# Nanobody mutants against a Chitinophagaceae phosphoribosyltransferase

The target was a phosphoribosyltransferase from Chitinophagaceae.

Target sequence: MYFLDRYDAARQLAIPLEKYKHEEGVILAVPRGGVPIGYYLAKHLDLPLDLLMTKKLGHPSQKEYAIGAVGIEDSIVEQSAGIPPEYIEREIRHIRRQLIERYKKFMGSKQPADLRGKTVIIVDDGVATGRTILATIKMLRSRHPAKLVVAVPVASEEAALRIKQEVDDFICLYIPSVFYGVGQFYTDFSQTTDEEVMVLLKELNARDHAA

Starting nanobody, numbered sequentially along the chain: QVQLQESGGGLVQPGGSLRLSCAASGFNFSFEFMYWVRQAPEKGLEWVSTIDPFGFNTYYKDSVKGRFTVSRDNAKNTLYLQMNSLKPEDAAQYYCAKLKGLSGSLYENVLENSYRGQGTQVTVSS

Computed backbone of the complex, before any changes:
Amino acid sequence: MYFLDRYDAARQLAIPLEKYKHEEGVILAVPRGGVPIGYYLAKHLDLPLDLLMTKKLGHPSQKEYAIGAVGIEDSIVEQSAGIPPEYIEREIRHIRRQLIERYKKFMGSKQPADLRGKTVIIVDDGVATGRTILATIKMLRSRHPAKLVVAVPVASEEAALRIKQEVDDFICLYIPSVFYGVGQFYTDFSQTTDEEVMVLLKELNARDHAA
Amino acid sequence: QVQLQESGGGLVQPGGSLRLSCAASGFNFSFEFMYWVRQAPEKGLEWVSTIDPFGFNTYYKDSVKGRFTVSRDNAKNTLYLQMNSLKPEDAAQYYCAKLKGLSGSLYENVLENSYRGQGTQVTVSS
Repeated sequence: MYFLDRYDAARQLAIPLEKYKHEEGVILAVPRGGVPIGYYLAKHLDLPLDLLMTKKLGHPSQKEYAIGAVGIEDSIVEQSAGIPPEYIEREIRHIRRQLIERYKKFMGSKQPADLRGKTVIIVDDGVATGRTILATIKMLRSRHPAKLVVAVPVASEEAALRIKQEVDDFICLYIPSVFYGVGQFYTDFSQTTDEEVMVLLKELNARDHAA
Repeated sequence: QVQLQESGGGLVQPGGSLRLSCAASGFNFSFEFMYWVRQAPEKGLEWVSTIDPFGFNTYYKDSVKGRFTVSRDNAKNTLYLQMNSLKPEDAAQYYCAKLKGLSGSLYENVLENSYRGQGTQVTVSS
């Protein structure tokens, strides 16, 4: 199964998400590639869109190994054995500063959405290993959403199995047996630019502000 | 029901220009991918151009790339094709199209499984 681009994936993803159209919800898009999908879905479902600002917390000697996740207002540390506490504290502060700066660039003075009691729908253009999103799911539980939903066009079998166990609903259009990368399933997987993200968010902010 | 009405065709000399329009109704135009396809006499239907729902991504058959520009006005439910530097091989009946369902292969599916209008004739002759 192949998608032409992220808007084509979003068009198809909107069908199983129709059941959420009238709920009290919020779409959290993983920047940057998740934002075109989140934009389409926010307009289609008439739900607010916010950014999922998270980054993995890397092991000090092997940065590709995630020992947790950091968000704007929260963090989770899943592996700390043999790691100096001062590294973890310093790295969390560093990552959070970066996330706040990036959030402000895209969202201006807007505050992150209040997730309490809402159906939270996390969207991205695909999920390869799922390590960061799984840690993020655990972290977001502390914000007390009514439901936690993950919706992606494509996911690896490993990621799909693990995510399905941790959320209230997992919506995925394609779970291929051979998975080398998310872009493999898109004819056009050009990098989503900061300019595109800002244009899309500006249009949605105008909709929400006029209410 | 889905209705598509093409206009703007005509006779033009080689190197000339035409602007095609397609008025759409009966569906939510702003959320759909739209297509231009064409058919020359005694030839099969051929994909020409694709535009995403918001006009951010556009795609073209290689032989028209750089000469044709697809665009849309969602406020008017209208699709456009600006055709410049027209060649005799561009002469065809031109149709706007919309997919009937979900598809994994966009170009081949639009030729086999789409709503199309009645078309507008483009003729290129000296």

All structures and binding effects described here were predicted, not measured.

## 1. F31M and F54R

When introduced into the starting nanobody, F31M and F54R were predicted to impair binding severely. Phe31 in CDR1 had rested against the target's Tyr40, Lys43 and His44, with a backbone hydrogen bond to Tyr40. Phe54 in CDR2 had met the target's Tyr7, Tyr39 and Tyr40. The mutant could not be placed reliably. Losing two rings from this aromatic patch was a plausible cause, though the mutations' effects could not be separated. The starting design remained the template.

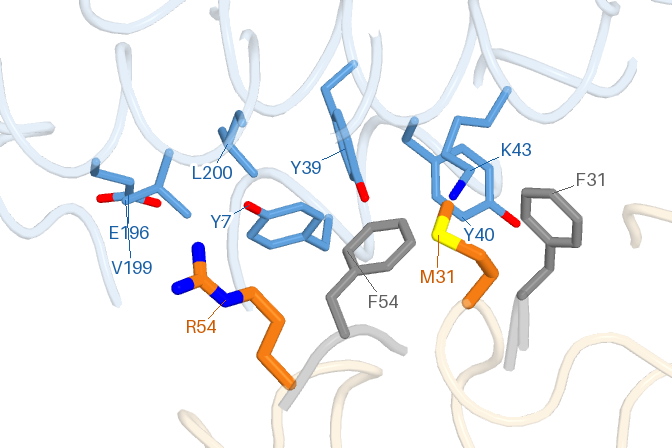
F31M and F54R, with old side chains in gray, new ones in orange, and target residues including Tyr7, Tyr39, Tyr40 and Lys43 in blue. These views use one predicted model apiece and draw its polar contacts as dashes; only those that persist from model to model count as bonds in the text.

## 2. F33Y

Carrying F33Y, the modelled complex appeared more stable than that of the template. Phe33 in CDR1 had lain against the target's Leu4, Asp5, Tyr7 and Asp8. Tyrosine kept these contacts and added hydrogen bonds to Asp5 and the backbone of Asp8, so its hydroxyl probably satisfied polar groups bordering the ring. The binder's Phe56 also gained contact with the target's Glu196. This mutant became the template.

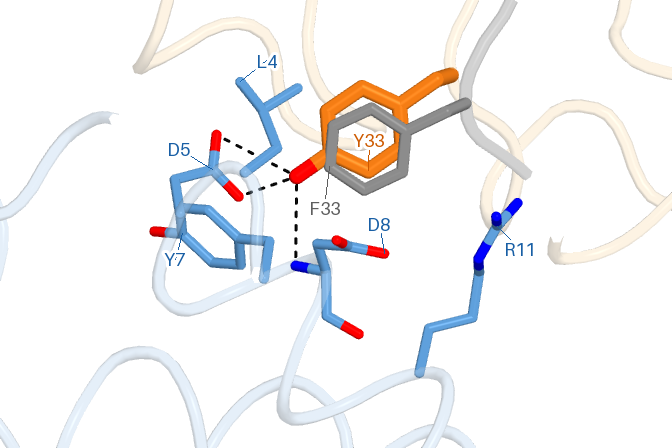
F33Y beside the target's Leu4, Asp5, Tyr7, Asp8 and Arg11.

## 3. G101D

The G101D mutant was predicted to bind far less strongly than the template. Gly101 in CDR3 had only grazed the target's Arg11. Although aspartate can pair with arginine, no dependable binding arrangement emerged, leaving no new contacts to explain the loss. The mutation was dropped.

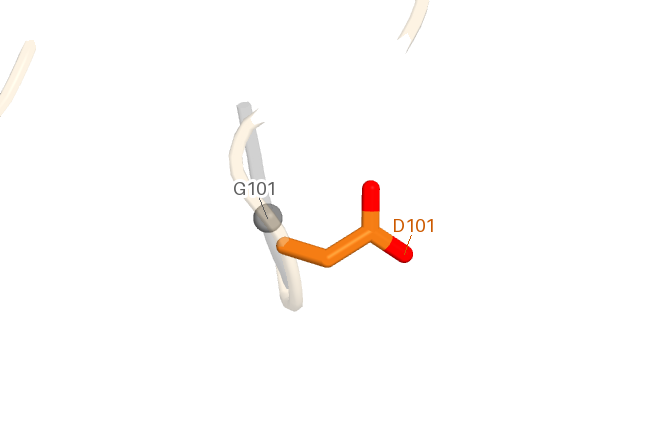
G101D, with the mutant laid onto the earlier design's pose.

## 4. S103Y and Y107P

Introduced together, S103Y and Y107P improved predicted binding. Neither CDR3 position had touched the target consistently, and Pro107 still did not. Tyr103, however, formed a backbone hydrogen bond to the target's Arg11, as did the binder's Gly101. The binder's Ser105 also gained backbone and side-chain hydrogen bonds to the target's Asp8. This suggested a loop better seated against the target helix, though neither mutation could be credited alone. Both were carried forward.

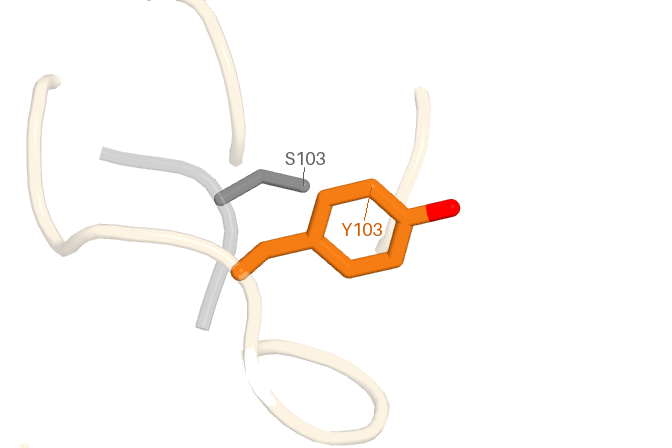
Close-up of S103Y in the binder.

## 5. L99Q

With L99Q, the computed complex appeared about as stable as that of the template. Leu99 in CDR3 had brushed the target's Arg11, while glutamine made no lasting contact. So marginal a contact apparently mattered little, and the template kept Leu99.

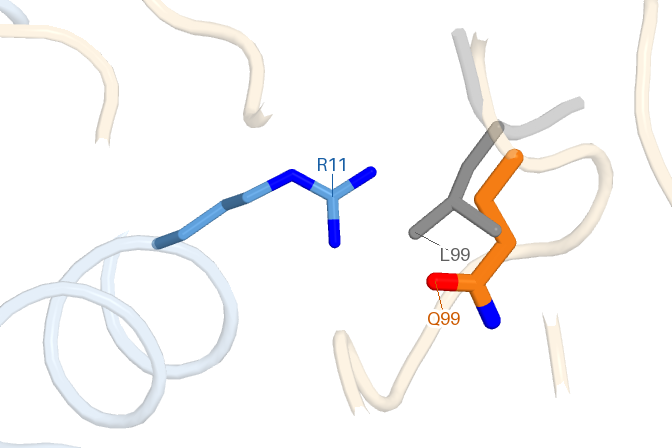
L99Q with the target's Arg11.

## 6. Y103G

The Y103G mutant was expected to bind about as strongly as the template. Glycine preserved the backbone hydrogen bond from position 103 to the target's Arg11. The tyrosine ring therefore seemed unnecessary for the gain in mutant 4, consistent with a contact made through the main chain. The template retained Tyr103.

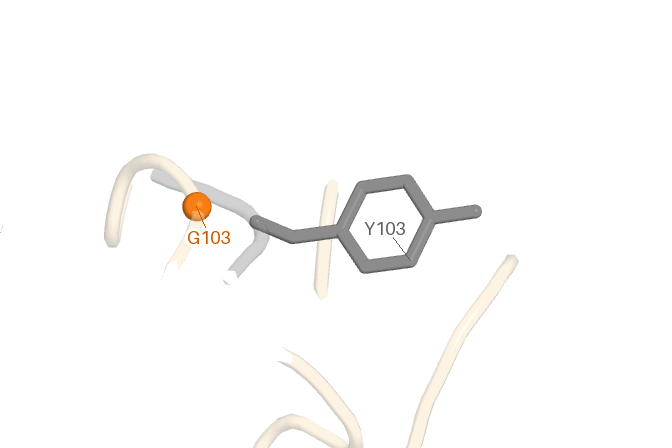
Close-up of Y103G in the binder.

## 7. F54S

When introduced into the template, F54S impaired predicted binding. Serine touched and hydrogen-bonded to the target's Tyr7 but gave up the ring's contacts with Tyr39 and Tyr40. The binder's Pro53 now met Tyr7 and Tyr40, and its Ser30 bonded to the target's Lys43. Meanwhile, the target's Tyr7 lost contact with the binder's Phe56, and its Arg11 lost a salt bridge to the binder's Glu32 and the bond to Gly101. The new contacts apparently could not replace a ring lodged among tyrosines. Phe54 stayed.

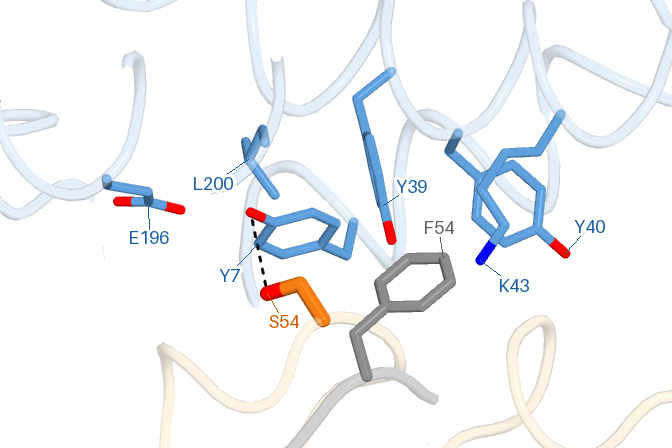
F54S among target residues including Tyr7, Tyr39, Tyr40 and Lys43.

## 8. S105R

Carrying S105R, the modelled complex appeared much less stable than that of the template. Ser105 in CDR3 had fitted against the target's Leu4 and Asp8, bonding to Asp8 through both backbone and side chain. Arginine formed a salt bridge with Asp8 but lost those hydrogen bonds and the Leu4 contact. The binder's Tyr103 also let go of the target's Arg11, and its Leu106 left Leu4. The long side chain probably displaced the loop, costing more than the charge pair returned. It was not kept.

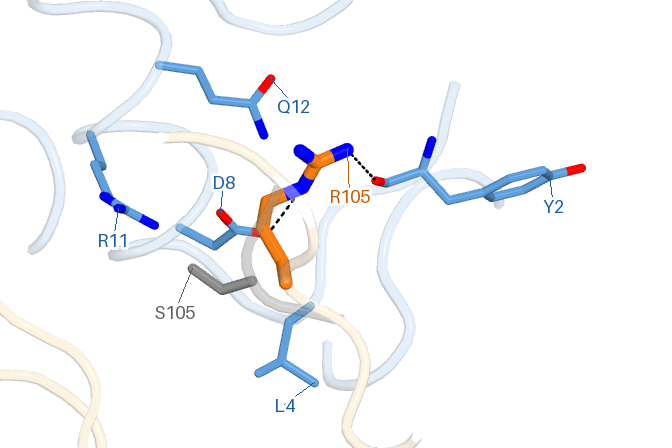
S105R with the target's Tyr2, Leu4, Asp8, Arg11 and Gln12.

## 9. G101N and Y103G

The mutant combining G101N and Y103G was predicted to bind about as strongly as the template. Both positions kept their backbone hydrogen bonds to the target's Arg11. Position 101 could thus accept a side chain, hinting that charge rather than size had been the trouble with aspartate, although the surrounding loop had also changed since then. Neither mutation was adopted.

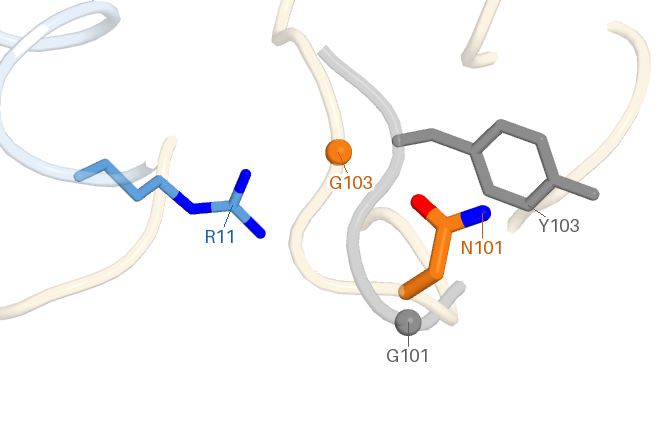
G101N and Y103G with the target's Arg11.

## 10. F54M

Placed in the template, F54M weakened computed binding. Methionine kept contact with the target's Tyr7 and Tyr39 and reached Leu200, but no longer met Tyr40. Hydrophobicity alone seemed insufficient here, perhaps because a flexible chain matched the three tyrosines less well than a flat ring did. The template was unchanged.

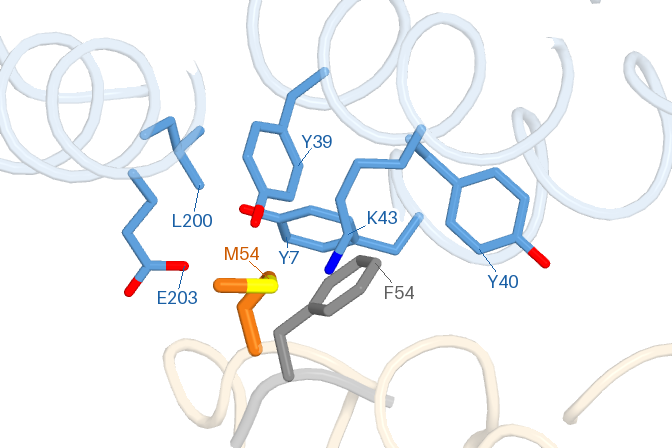
F54M among target residues including Tyr7, Tyr39, Tyr40 and Leu200.

## 11. G104P

With G104P, the predicted complex appeared more stable than that of the template. Gly104 in CDR3 had only skimmed the target's Asp8, Arg11 and Gln12, and proline added an equally faint contact with Tyr2. Arg11 gained a hydrogen bond from the binder's Ser105 while losing its links to Glu32 and Gly101. These exchanges did not clearly explain the gain. Proline restricts the backbone and may have held the loop in a shape suited to binding. G104P joined the template.

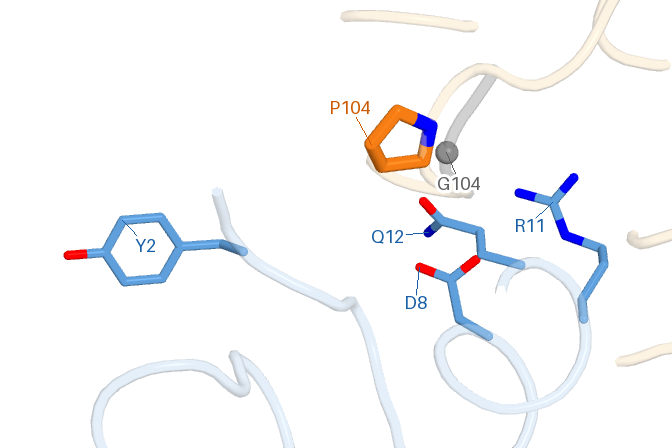
G104P with the target's Tyr2, Asp8, Arg11 and Gln12.

## 12. F54W

The F54W mutant was computed to bind less strongly than the template. Phe54 had by now been touching the target's Lys43 as well as Tyr7, Tyr39 and Tyr40. Tryptophan kept the tyrosines but lost Lys43, and the binder's Phe31 lost its backbone hydrogen bond to Tyr40. The larger ring may have disturbed the neighboring CDR1. Together with serine and methionine, it suggested that both size and shape mattered. Phe54 was retained.

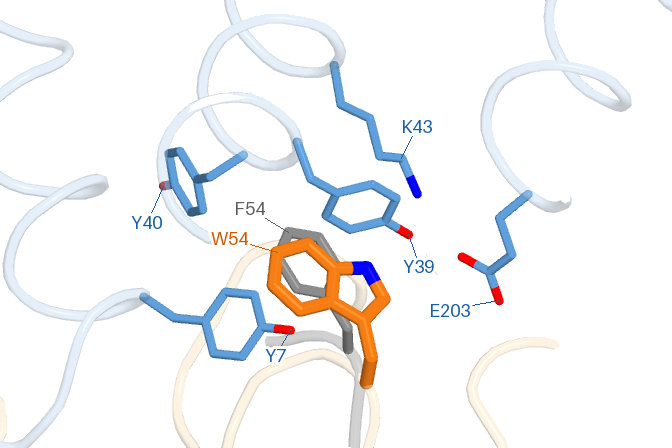
F54W with the target's Tyr7, Tyr39, Tyr40, Lys43 and Glu203.

## 13. S105Y

When introduced into the template, S105Y was predicted to impair binding. Tyrosine lay against the target's Leu4, Asp8 and Arg11 and, like serine, hydrogen-bonded to Arg11. However, the hydrogen bonds to Asp8 disappeared, and the binder's Leu106 again lost Leu4. As with arginine, bulk probably kept the loop from settling closely. The mutation was discarded.

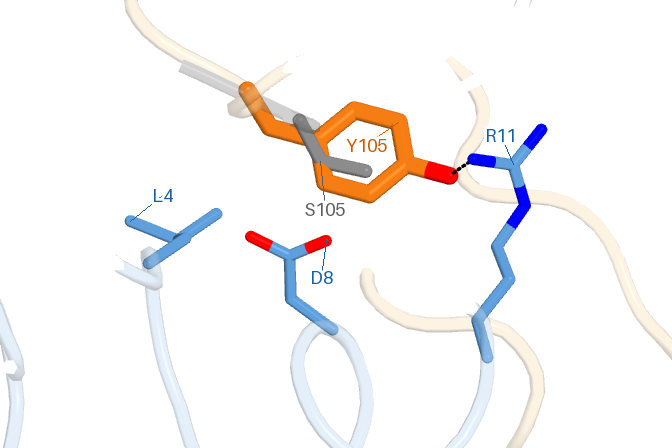
S105Y beside the target's Leu4, Asp8 and Arg11.

## 14. S105A

Carrying S105A, the modelled complex appeared more stable than that of the template. Alanine gave up serine's side-chain hydrogen bonds to the target's Asp8 and Arg11, yet kept the backbone bond to Asp8 and the fit against Leu4 and Asp8. The binder's Leu102 also gained contact with the target's Gln12. A close fit seemed to matter more than the hydroxyl, whose bonds may not have repaid the cost of shedding water. S105A was carried forward.

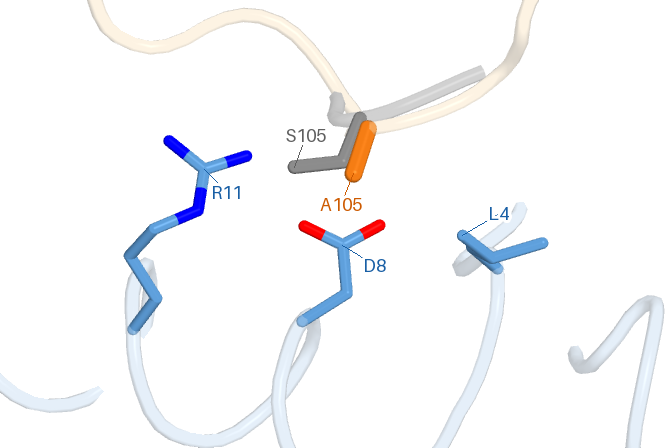
S105A beside the target's Leu4, Asp8 and Arg11.

## 15. N57I and L102K

The mutant with N57I and L102K was expected to bind about as strongly as the template. In CDR2, Ile57 traded a hydrogen bond to the target's Asp5 for packing against Asp5 and Tyr7. In CDR3, Lys102 kept the target's Ile15 but lost Gln12. The binder's Asp52 was no longer near the like-charged Asp5, while its Phe56 lost the target's Val199. Gains and losses may have cancelled, and neither mutation was kept.

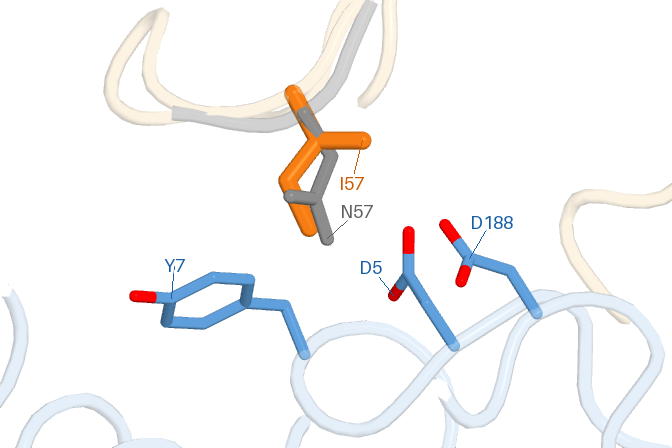
N57I with the target's Asp5, Tyr7 and Asp188.

## 16. F56D and A105V

Introduced together, F56D and A105V greatly impaired predicted binding, and the nanobody sat differently on the target. Phe56 in CDR2 had covered the target's Tyr7, Val199 and Leu200. Aspartate instead formed a salt bridge with the target's Lys164, near the like-charged Asp169. Val105 met the target's Ile15 in place of Leu4 and Asp8. A charge facing a hydrophobic patch, a branched residue in a tight space, or both could have caused the shift. The template stood.

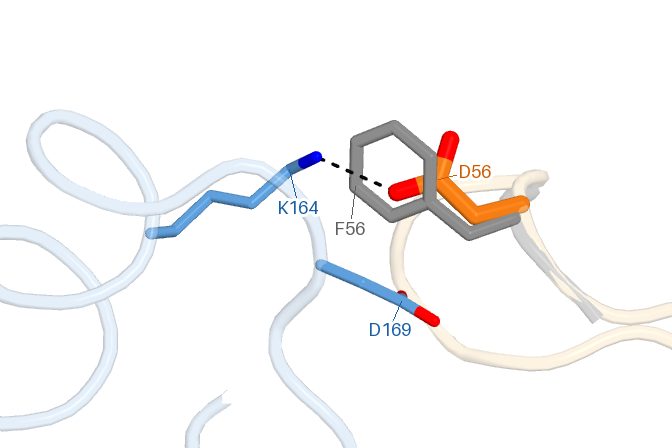
F56D with the target's Lys164 and Asp169, the old binder laid onto the new pose.

## 17. A105R

With A105R, the computed complex appeared far less stable than that of the template. Arginine kept the backbone hydrogen bond to the target's Asp8, but lost Leu4 and brought its positive charge close to the target's Arg11. The binder's Leu102 lost the target's Gln12, and its Phe31 lost the backbone bond to Tyr40. Crowding again seemed likely, this time compounded by repulsion. Ala105 stayed.

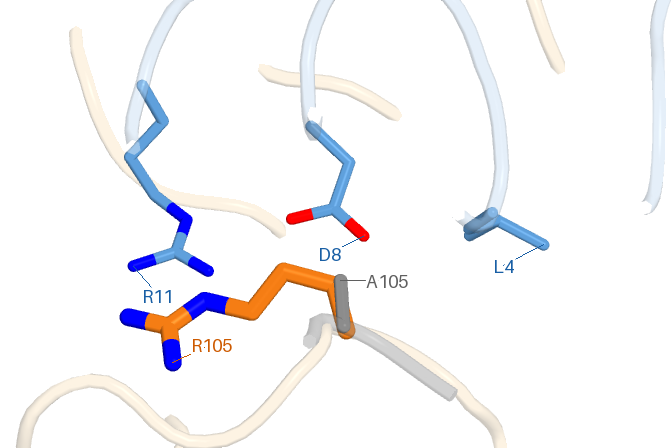
A105R beside the target's Leu4, Asp8 and Arg11.

## Final design

The best design was mutant 14, which carried F33Y, S103Y, G104P, S105A and Y107P. It was predicted to bind far better than the starting nanobody, and its interface was modelled with confidence.

Final sequence: QVQLQESGGGLVQPGGSLRLSCAASGFNFSFEYMYWVRQAPEKGLEWVSTIDPFGFNTYYKDSVKGRFTVSRDNAKNTLYLQMNSLKPEDAAQYYCAKLKGLYPALPENVLENSYRGQGTQVTVSS

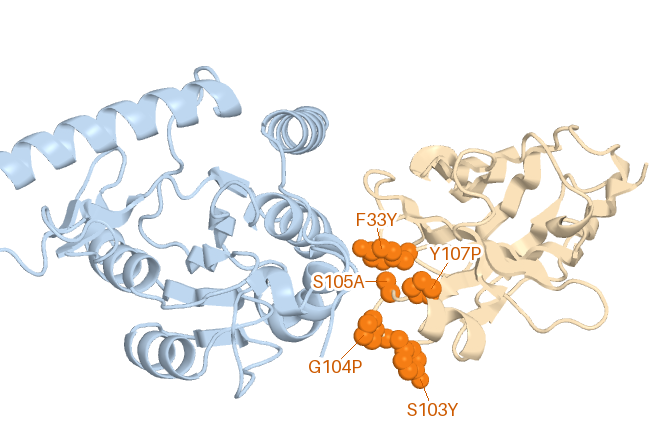
The whole final complex, with the target in pale blue, the binder in pale orange and side chains that differ from the start as orange spheres.

## What the predictions favored

The predictions favored aromatic binder residues over the target's tyrosine-rich helical surface: Phe31 against Tyr40, Lys43 and His44, Phe54 among Tyr7, Tyr39 and Tyr40, and Phe56 against Tyr7, Val199 and Leu200. The evidence was clearest at position 54, where phenylalanine outperformed serine, methionine and tryptophan. Positions 31 and 56 were changed only in double mutants.

Around the target's Leu4, Asp5 and Asp8, they favored a ring that could also hydrogen-bond, with tyrosine preferred to phenylalanine at binder position 33. The binder's Tyr59, never varied, similarly touched Leu4 and bonded to the target's Asp5 and Asp188.

In CDR3, they favored proline at 104 and a small residue at 105, with alanine the best tried. This loop held the target's Asp8 and Arg11 through backbone hydrogen bonds, flanked by Leu102 on the target's Ile15 and Leu106 on its Leu4. Positions 99 and 103 tolerated glutamine and glycine, respectively.

The predictions argued against bulk at 105, aspartate at 101 and replacing Phe54. A new salt bridge or hydrogen bond did not rescue predicted binding when close packing was lost along the way.